Antibody Fv variants against the brevican Link domain

The starting design was an antibody Fv that sat on the loops and an adjoining helix of a Link domain from human brevican core protein. All structures and outcomes described here came from computational prediction, and none from experiment.

Target sequence: VVFLYREGSARYAFSFSGAQEACARIGAHIATPEQLYAAYLGGYEQCDAGWLSDQTVRYPIQTPREACYGDMDGFPGVRNYGVVDPDDLYDVYCYA

Starting design: VH: EVQLVESGGGLVKPGGSLRLSCAASGFNITIYTNHWVRQTPEKRLEWVATIFSVEGRTYFPDSVKGRFTISRDNAKNSLYLQMNSLRAEDTAVYYCARDDTYQDDGVFVSKWVWGQGTTVTVSS VL: DIVMTQTPLSLSVTPGQPASISCKSSQRLLDPNGDNDLNWYLQKPGQSPQLLIYYASNRASGVPDRFSGSGSGTDFTLKISRVEAEDVGVYYCMQTYKFPWTFGGGTKVEIK

Backbone model:
Amino acid sequence: VVFLYREGSARYAFSFSGAQEACARIGAHIATPEQLYAAYLGGYEQCDAGWLSDQTVRYPIQTPREACYGDMDGFPGVRNYGVVDPDDLYDVYCYA
Amino acid sequence: EVQLVESGGGLVKPGGSLRLSCAASGFNITIYTNHWVRQTPEKRLEWVATIFSVEGRTYFPDSVKGRFTISRDNAKNSLYLQMNSLRAEDTAVYYCARDDTYQDDGVFVSKWVWGQGTTVTVSS
Amino acid sequence: DIVMTQTPLSLSVTPGQPASISCKSSQRLLDPNGDNDLNWYLQKPGQSPQLLIYYASNRASGVPDRFSGSGSGTDFTLKISRVEAEDVGVYYCMQTYKFPWTFGGGTKVEIK
Repeated sequence: VVFLYREGSARYAFSFSGAQEACARIGAHIATPEQLYAAYLGGYEQCDAGWLSDQTVRYPIQTPREACYGDMDGFPGVRNYGVVDPDDLYDVYCYA
Repeated sequence: EVQLVESGGGLVKPGGSLRLSCAASGFNITIYTNHWVRQTPEKRLEWVATIFSVEGRTYFPDSVKGRFTISRDNAKNSLYLQMNSLRAEDTAVYYCARDDTYQDDGVFVSKWVWGQGTTVTVSS
Repeated sequence: DIVMTQTPLSLSVTPGQPASISCKSSQRLLDPNGDNDLNWYLQKPGQSPQLLIYYASNRASGVPDRFSGSGSGTDFTLKISRVEAEDVGVYYCMQTYKFPWTFGGGTKVEIK
């Protein structure tokens, strides 16, 4: 099961290494792009940019809306910011 | 029962230092994000520090950055706020808080557990 | 820093009458999830703040339905449909959109 995880009341609190630690602390693993895509195909929707295991930042959108267009403009799909600086801060997708 | 109890407040002269303590019971302080919030005599609320559970990353507003540090001690299950170079405008009631944010069916719910506060007075 | 402006500074309300408190932010609080990162708190006399409303419009557990929040973007409102004696205290809005997190200046509600 893929799920978004974030630290307390703050959005985007994890570096890449912090994101890996965060998933591990709760008994999960940082999700792979393949796992997130499978979840998206199963209907998973989350407008929240999160780290994946390949150091990319992505999020799955079923219902496009202005705040969540990302790189796919009004279409559904998994947004992909590409490989980003590991010290930049995002949320994380975990897999358990 | 989950509780937070602040202590360490008092009267201090400008330029002085104080360390505030926040003793946690009923939970492990190290697995939660924790905050300090102060309330001035004019009843204004001001966020003054956060420590995250993962990586221990800390954040402060410019008004206290460089003068305040936040830390915790796992063995004592306690959160601390070290306040240096105190100024009159630091006079306030200081609250510690546990940040209990979790996901329930895709909805993030953020509810803080607050302590009762400890009073710091900075005056000549 | 995001400046949070609350009006009025105080209200004196006849019991059973409605009250309305405004909170305006100096920038938009709408996050990428489509949530407004704005909370409302009540601090009753002698107590620490307690959460009333999160994400601008959701009542926290145990909060009576006479409290409601509304608004989006930069303009937010807390309404109390019928003020009761237990509602006395200082009301604050707070943004958690970005650091530094900031509060409104507070609105004192009294019974006349």

Numbering is sequential along each chain. Binder residues are marked heavy or light, and all others belong to the target. Heavy CDR-H1 and CDR-H2 hydrogen-bonded to target Glu7, with CDR-H2 extending along the helix from Gly18 to Arg25. Heavy CDR-H3 surrounded Gly8 and Ser9, light CDR-L3 covered Ser9 and Ala10, and light CDR-L1 met Arg11, Gln46 and Cys47. Each design was made from and compared with the baseline, the best design up to that point.

1. Light F99V was predicted to diminish binding. The phenylalanine had rested against target Ala10, whereas valine made no lasting contact, probably because it was too short to reach that small side chain.

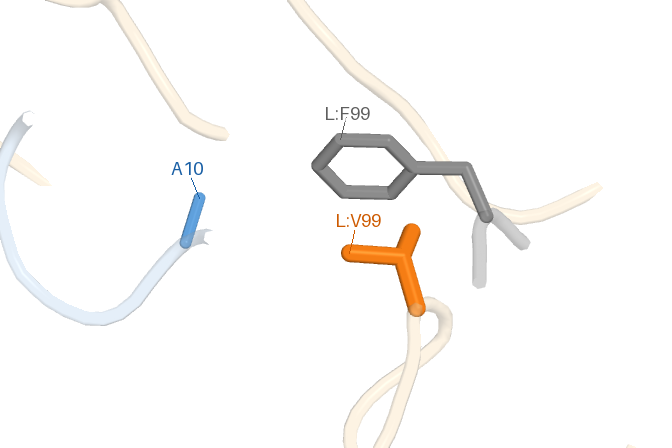
Light F99V is shown by target Ala10, with the old side chain gray, the new one orange and the target residue blue. Only one of the repeated predictions is pictured each time, with dashes for its possible hydrogen bonds; the description keeps to bonds found in a majority of the models.

2. Heavy I29F was predicted to boost binding and entered the baseline. Neither residue at this CDR-H1 position held a contact with the target, but heavy Ser53 gained a hydrogen bond to Arg25. The larger ring may have acted indirectly, by supporting the binding loops.

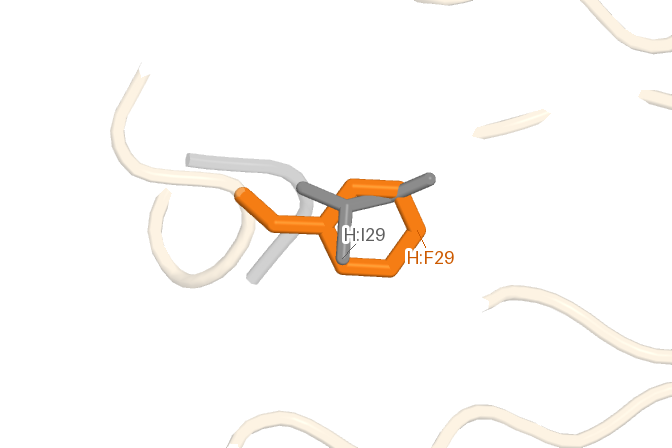
Heavy I29F is shown with no target residue near enough to draw.

3. Heavy Y59I left predicted binding about the same and was not kept. The CDR-H2 tyrosine had only grazed target Leu89, and isoleucine lost that contact, which evidently mattered little.

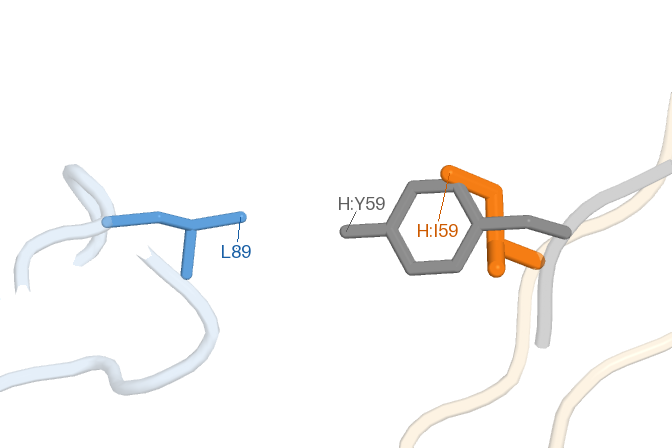
Heavy Y59I is shown beside target Leu89.

4. With heavy S53N + light P32V + light W101L, the modelled interface deteriorated sharply. Heavy Asn53 kept a backbone hydrogen bond to Glu7 but lost the serine's other bonds to Glu7 and Arg25. Light Val32 and light Leu101 made only glancing contacts, where proline had pressed against Arg11 and Cys47 and tryptophan against Ser9 and Ala10. The three effects could not be separated.

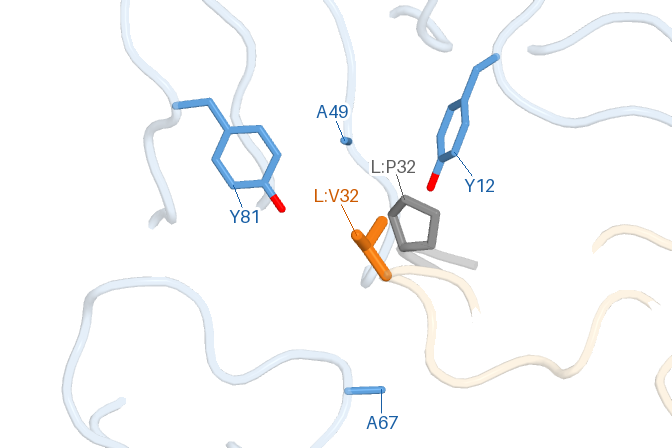
Light P32V is shown with target Tyr12, Ala49, Ala67 and Tyr81, the old binder overlaid on the new pose.

5. Heavy N34M + heavy S53A + light W101F was predicted to bind far more tightly and became the baseline. Heavy Ala53 gave up the serine's side-chain hydrogen bonds but kept its backbone bonds to Glu7 and Arg25, and heavy Ile31 settled against Arg25 and Ile26. Heavy position 34 had no steady target contact before or after, and light Phe101 touched Ser9 and Ala10 more lightly than tryptophan had. Closer seating on the helix may have helped, but this design could not assign the gain to one replacement.

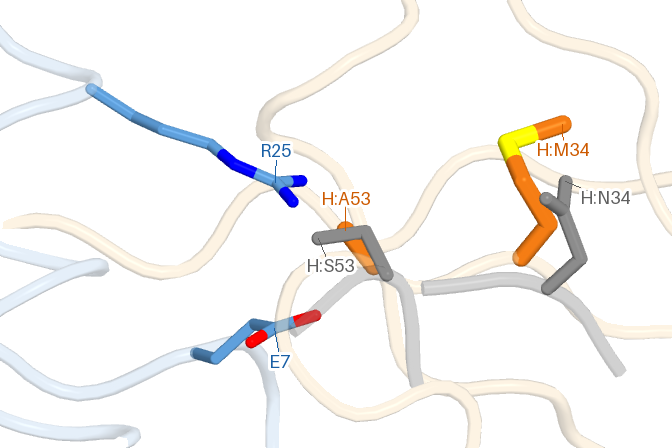
Heavy S53A and heavy N34M are shown with target Glu7 and Arg25.

6. Heavy Y32F + heavy K111E left the modelled interaction essentially unchanged, and the baseline stood. Both rings at heavy position 32 only brushed Glu7. The charge reversal at heavy position 111 fell on a residue that did not engage the target, which may explain the tolerance.

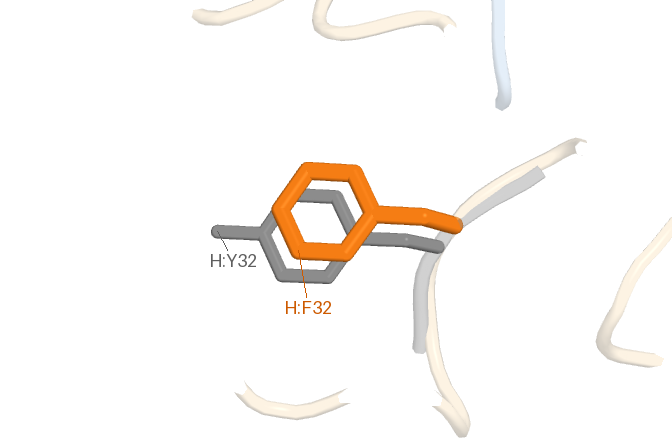
Heavy Y32F is shown with no target residue within drawing range.

7. Heavy T33R + heavy S110A was predicted to diminish binding greatly. Heavy Thr33 had hydrogen-bonded to both the backbone and side chain of Glu7, while heavy Ser110 had only skimmed Ser9. The new complex could not be placed reliably, so its contacts were unknown. Arginine may have been too long for the threonine's site, despite a charge complementary to Glu7.

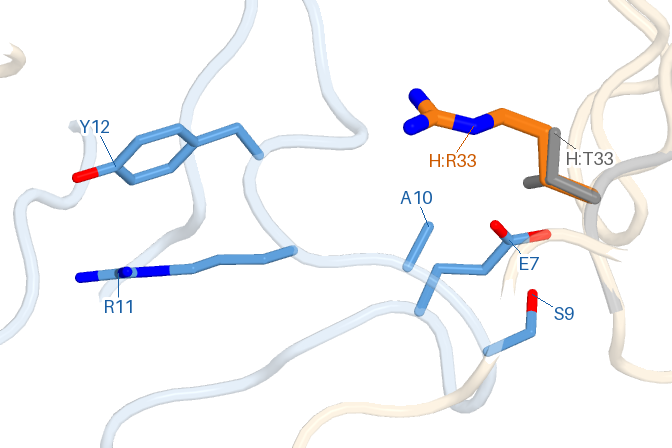
Heavy T33R is shown with target Glu7, Ser9, Ala10, Arg11 and Tyr12, the old binder overlaid on the new pose.

8. With heavy Y32F + light D31E, the modelled interaction got stronger, and both replacements joined the baseline. Light Asp31 had formed a salt bridge with Arg11 alone. Glutamate, one methylene longer, bridged both Arg6 and Arg11, although it lay near the like-charged Asp48. Heavy Phe32 remained marginal to Glu7, so the extra bridge was a plausible cause, but light D31E was not tested alone.

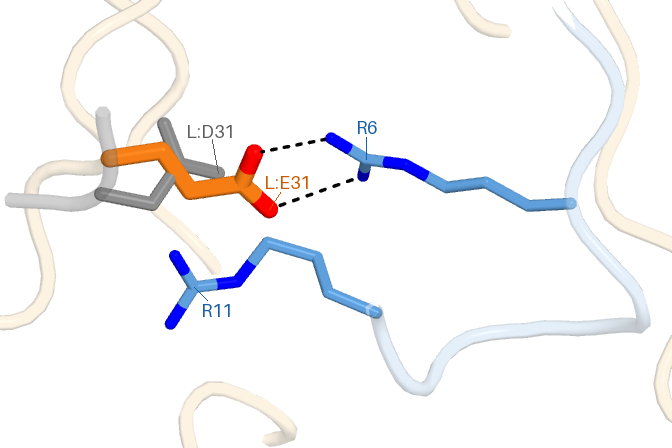
Light D31E is shown with target Arg6 and Arg11.

9. Heavy D99Q + light Y97W + light F99Y was predicted to bind far more weakly. Heavy Asp99 had lain against Gly8 and Ser9 and bonded to both backbone and hydroxyl of Ser9, whereas glutamine bonded only through its own backbone. The Fv took a different pose, with light position 97 moving from the edge of Arg11 to Tyr12 and light position 99 from Ala10 to Leu89.

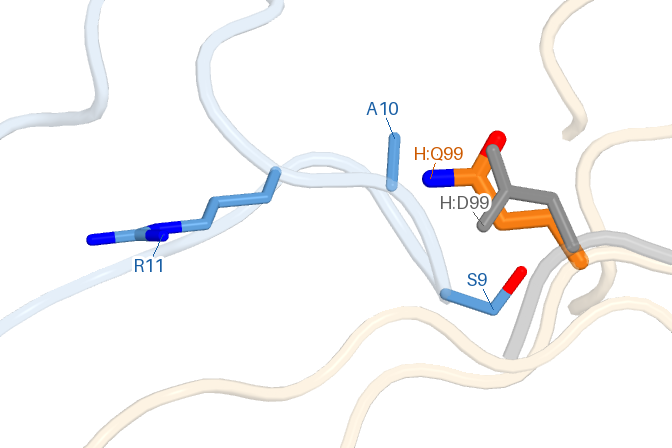
Heavy D99Q is shown with target Ser9, Ala10 and Arg11, the old binder overlaid on the new pose.

10. Heavy A53Y made the modelled interaction weaker. Tyrosine kept the backbone bonds, hydrogen-bonded to Tyr5 and lay against Tyr5, Glu7 and Arg25. However, heavy Thr33 and heavy Glu55 lost their bonds to the target backbone, and heavy Val54 lost its packing against Arg25. The bulky ring seemed to gain contacts by displacing its neighbors.

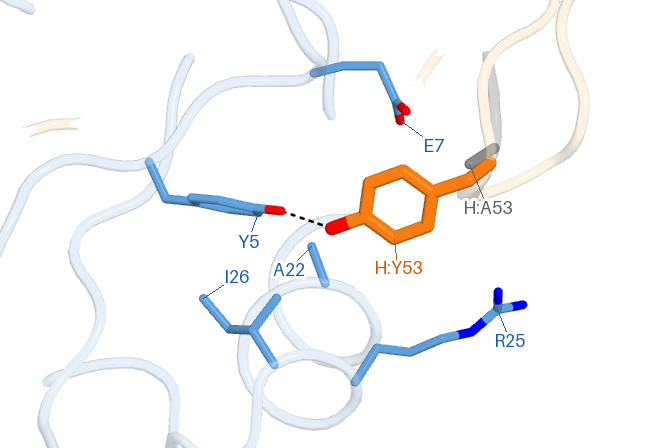
Heavy A53Y is shown among target Tyr5, Glu7, Ala22, Arg25 and Ile26.

11. With heavy E55T + light E31W, the modelled interface deteriorated markedly. Heavy Thr55 exchanged the glutamate's hydrogen bonds to Ser15 and packing against Gly18 for contacts with Glu7 and Phe14. Light Trp31 still leaned on Arg11 but, being uncharged, formed neither salt bridge. Either loss of an acidic group could have contributed.

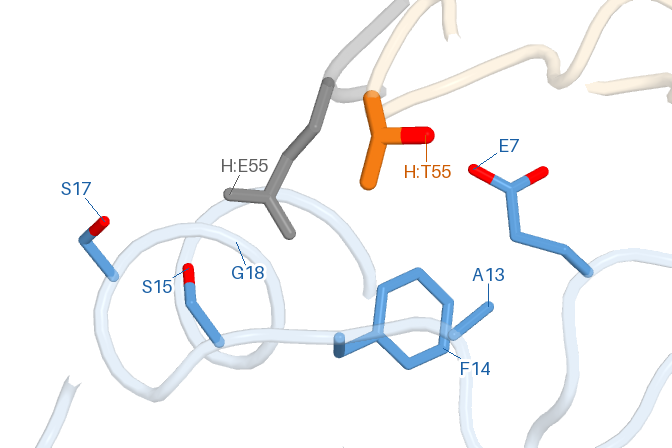
Heavy E55T is shown with target Glu7, Ala13, Phe14, Ser15, Ser17 and Gly18.

12. Heavy A53S probably weakened the modelled interaction. The hydroxyl added a hydrogen bond to Arg25, but packing was lost between heavy Ile31 and Ile26 and between heavy Val54 and Arg25. This tentatively suggested that alanine allowed a closer fit to the helix and had contributed to design 5.

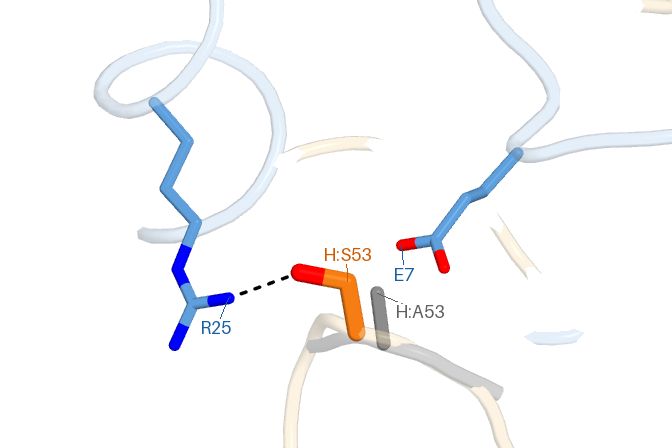
Heavy A53S is shown with target Glu7 and Arg25.

13. Light E31Y + light P32I + light N33F was predicted to diminish binding. Light Ile32 made firmer contact than proline with Arg11, Cys47 and Cys68, and light Phe33 reached Arg65 as well as Cys47. Light Tyr31 replaced the salt bridges to Arg6 and Arg11 with hydrogen bonds. The added nonpolar contact apparently did not make up for the lost charge pairing.

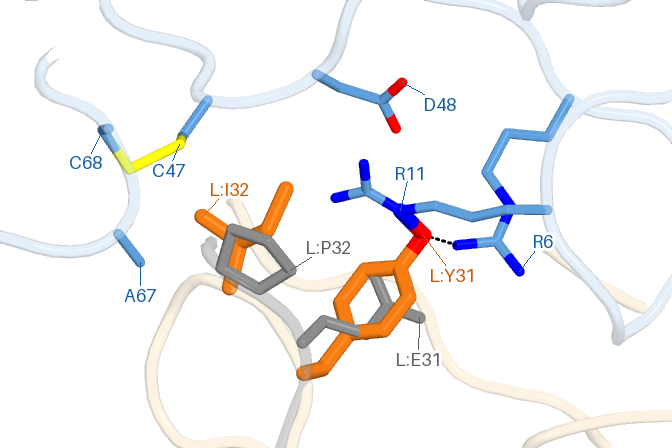
Light P32I and light E31Y are shown with target Arg6, Arg11, Cys47, Asp48, Ala67 and Cys68.

14. Heavy I31V + heavy T33H + heavy F52K was predicted to bind much more weakly. In the baseline, heavy Ile31 had covered Arg25 and Ile26, heavy Thr33 had bonded to Glu7, and heavy Phe52 had lain across Glu7, Ala10 and Ala13. No dependable pose emerged, so the contacts could not show which replacement mattered most.

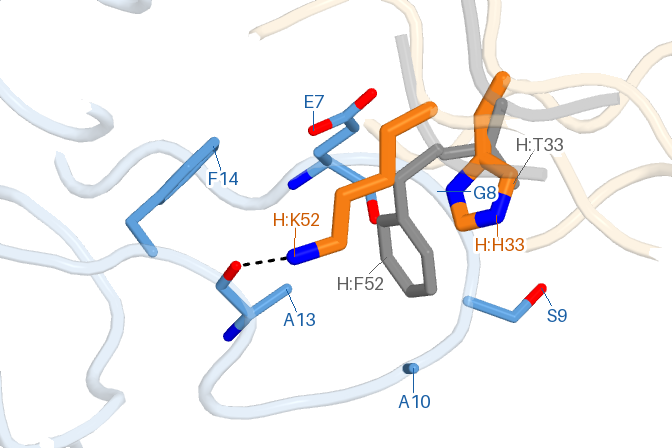
Heavy F52K and heavy T33H are shown with target Glu7 through Ala10, Ala13 and Phe14.

15. With heavy D99H + heavy T101Y, the modelled interaction got far weaker. Both original residues had hydrogen-bonded to the backbone and hydroxyl of Ser9. Heavy His99 kept the hydroxyl bond but switched to the backbone of Gly8, while heavy Tyr101 merely lay against Arg6, Gly8 and Ser9. Two rings probably fitted this loop less well than two short polar side chains.

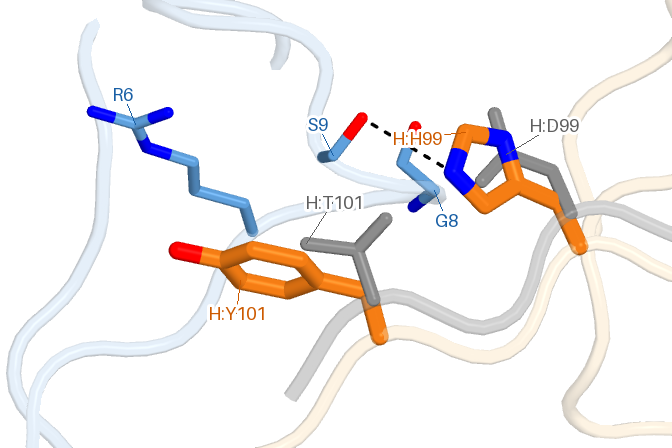
Heavy T101Y and heavy D99H are shown with target Arg6, Gly8 and Ser9.

16. Heavy A53S + light F101Y was predicted to bind about as tightly as the baseline, which was retained. Serine again bonded to Arg25 as heavy Ile31 lost its helix packing, and light Tyr101, like phenylalanine, only grazed Ser9 and Ala10. New contacts from light Pro32 to Arg11 and light Asn33 to Asp48 may have offset the loss.

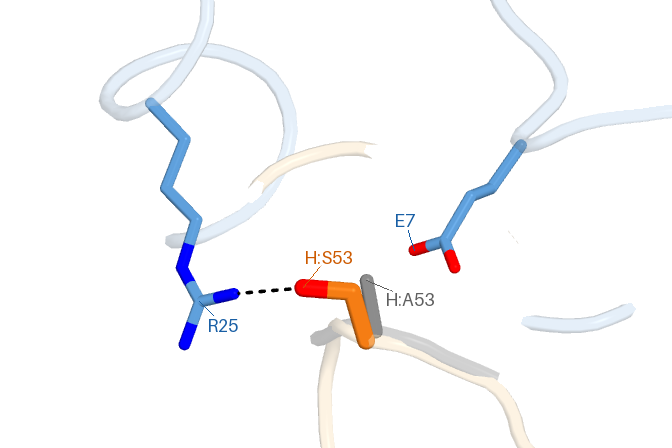
Heavy A53S is shown beside target Glu7 and Arg25.

17. Heavy A53S + heavy T101S was predicted to diminish binding. Heavy Ser101 kept the threonine's contacts with Gly8 and the Ser9 hydroxyl but lost the bond to the Ser9 backbone, perhaps because the missing methyl group had oriented the side chain. Heavy Ser53 added a bond to Glu7, while heavy Ile31 and heavy Val54 lost helix contacts, so either replacement could have been responsible.

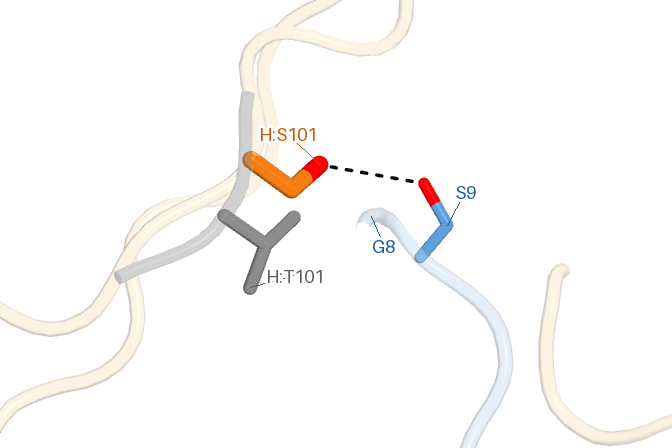
Heavy T101S is shown with target Gly8 and Ser9.

18. With heavy A53S + heavy S110E + light Y97L, the modelled interface deteriorated. Heavy Glu110 turned a faint contact with Ser9 into a hydrogen bond, and light position 97 stayed at the fringe of Arg11. Heavy Ser53 bonded to Arg25 through its hydroxyl instead of its backbone. Heavy Ile31 lost its helix packing and light Glu31 its bridge to Arg11, which may have outweighed the gains.

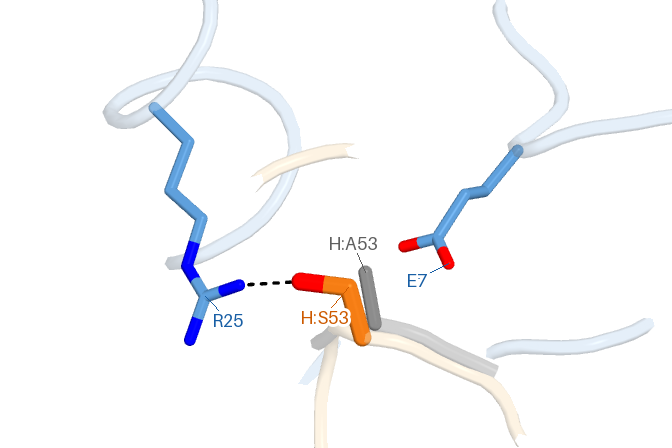
Heavy A53S is shown next to target Glu7 and Arg25.

19. Heavy Q103F + light N33W was predicted to bind more weakly. Heavy Phe103 traded a hydrogen bond to Gln46 for packing against Leu4 and Gln46, and light Trp33 added Arg11 to the existing Cys47 contact. Meanwhile heavy Phe108 lost Leu4, heavy Ile31 lost Arg25, and heavy Thr33 lost its bond to the Glu7 backbone. The larger rings may have unsettled the established fit.

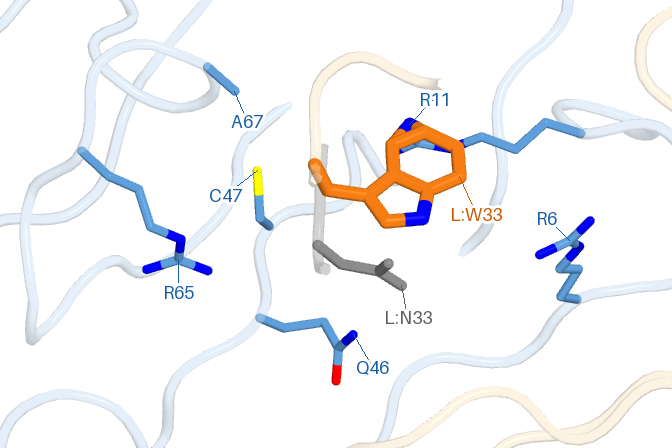
Light N33W is shown with target Arg6, Arg11, Gln46, Cys47, Arg65 and Ala67.

Design 8 ranked highest overall and was predicted to bind far more tightly than the starting design. It carried heavy I29F + Y32F + N34M + S53A and light D31E + W101F, and its interface was modelled with confidence.

Final design: VH: EVQLVESGGGLVKPGGSLRLSCAASGFNFTIFTMHWVRQTPEKRLEWVATIFAVEGRTYFPDSVKGRFTISRDNAKNSLYLQMNSLRAEDTAVYYCARDDTYQDDGVFVSKWVWGQGTTVTVSS VL: DIVMTQTPLSLSVTPGQPASISCKSSQRLLEPNGDNDLNWYLQKPGQSPQLLIYYASNRASGVPDRFSGSGSGTDFTLKISRVEAEDVGVYYCMQTYKFPFTFGGGTKVEIK

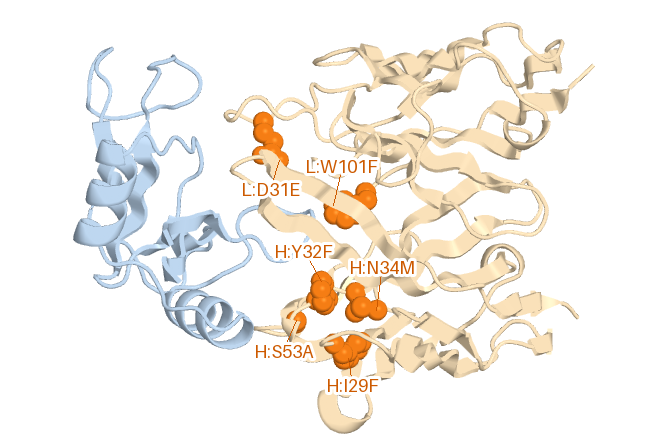
The final complex is shown with the target pale blue, the binder pale orange and side chains that differ from the start as orange spheres.

Taken together, the predictions favored a close, polar grip on the target loop from Glu7 to Ser9. Short hydrogen-bonding side chains carried it: heavy Thr33 on Glu7, and heavy Asp99 and heavy Thr101 on Ser9. Beside them, the rings of heavy Phe52 and light Phe99 covered Ala10. The helix was met by nonpolar heavy Ile31 and heavy Val54, with heavy Glu55 bonding to nearby Ser15. Heavy position 53 bonded through its backbone and did best with a small side chain, probably alanine. At light position 31, the predictions favored an acidic side chain long enough to reach both Arg6 and Arg11.

The predictions disfavored shortening light Phe99 to valine and placing a bulky ring at heavy position 53. On the less direct evidence of combined replacements, they also disfavored larger residues at heavy positions 33, 99 and 101, and exchanging the charge of light Glu31 for an aromatic ring.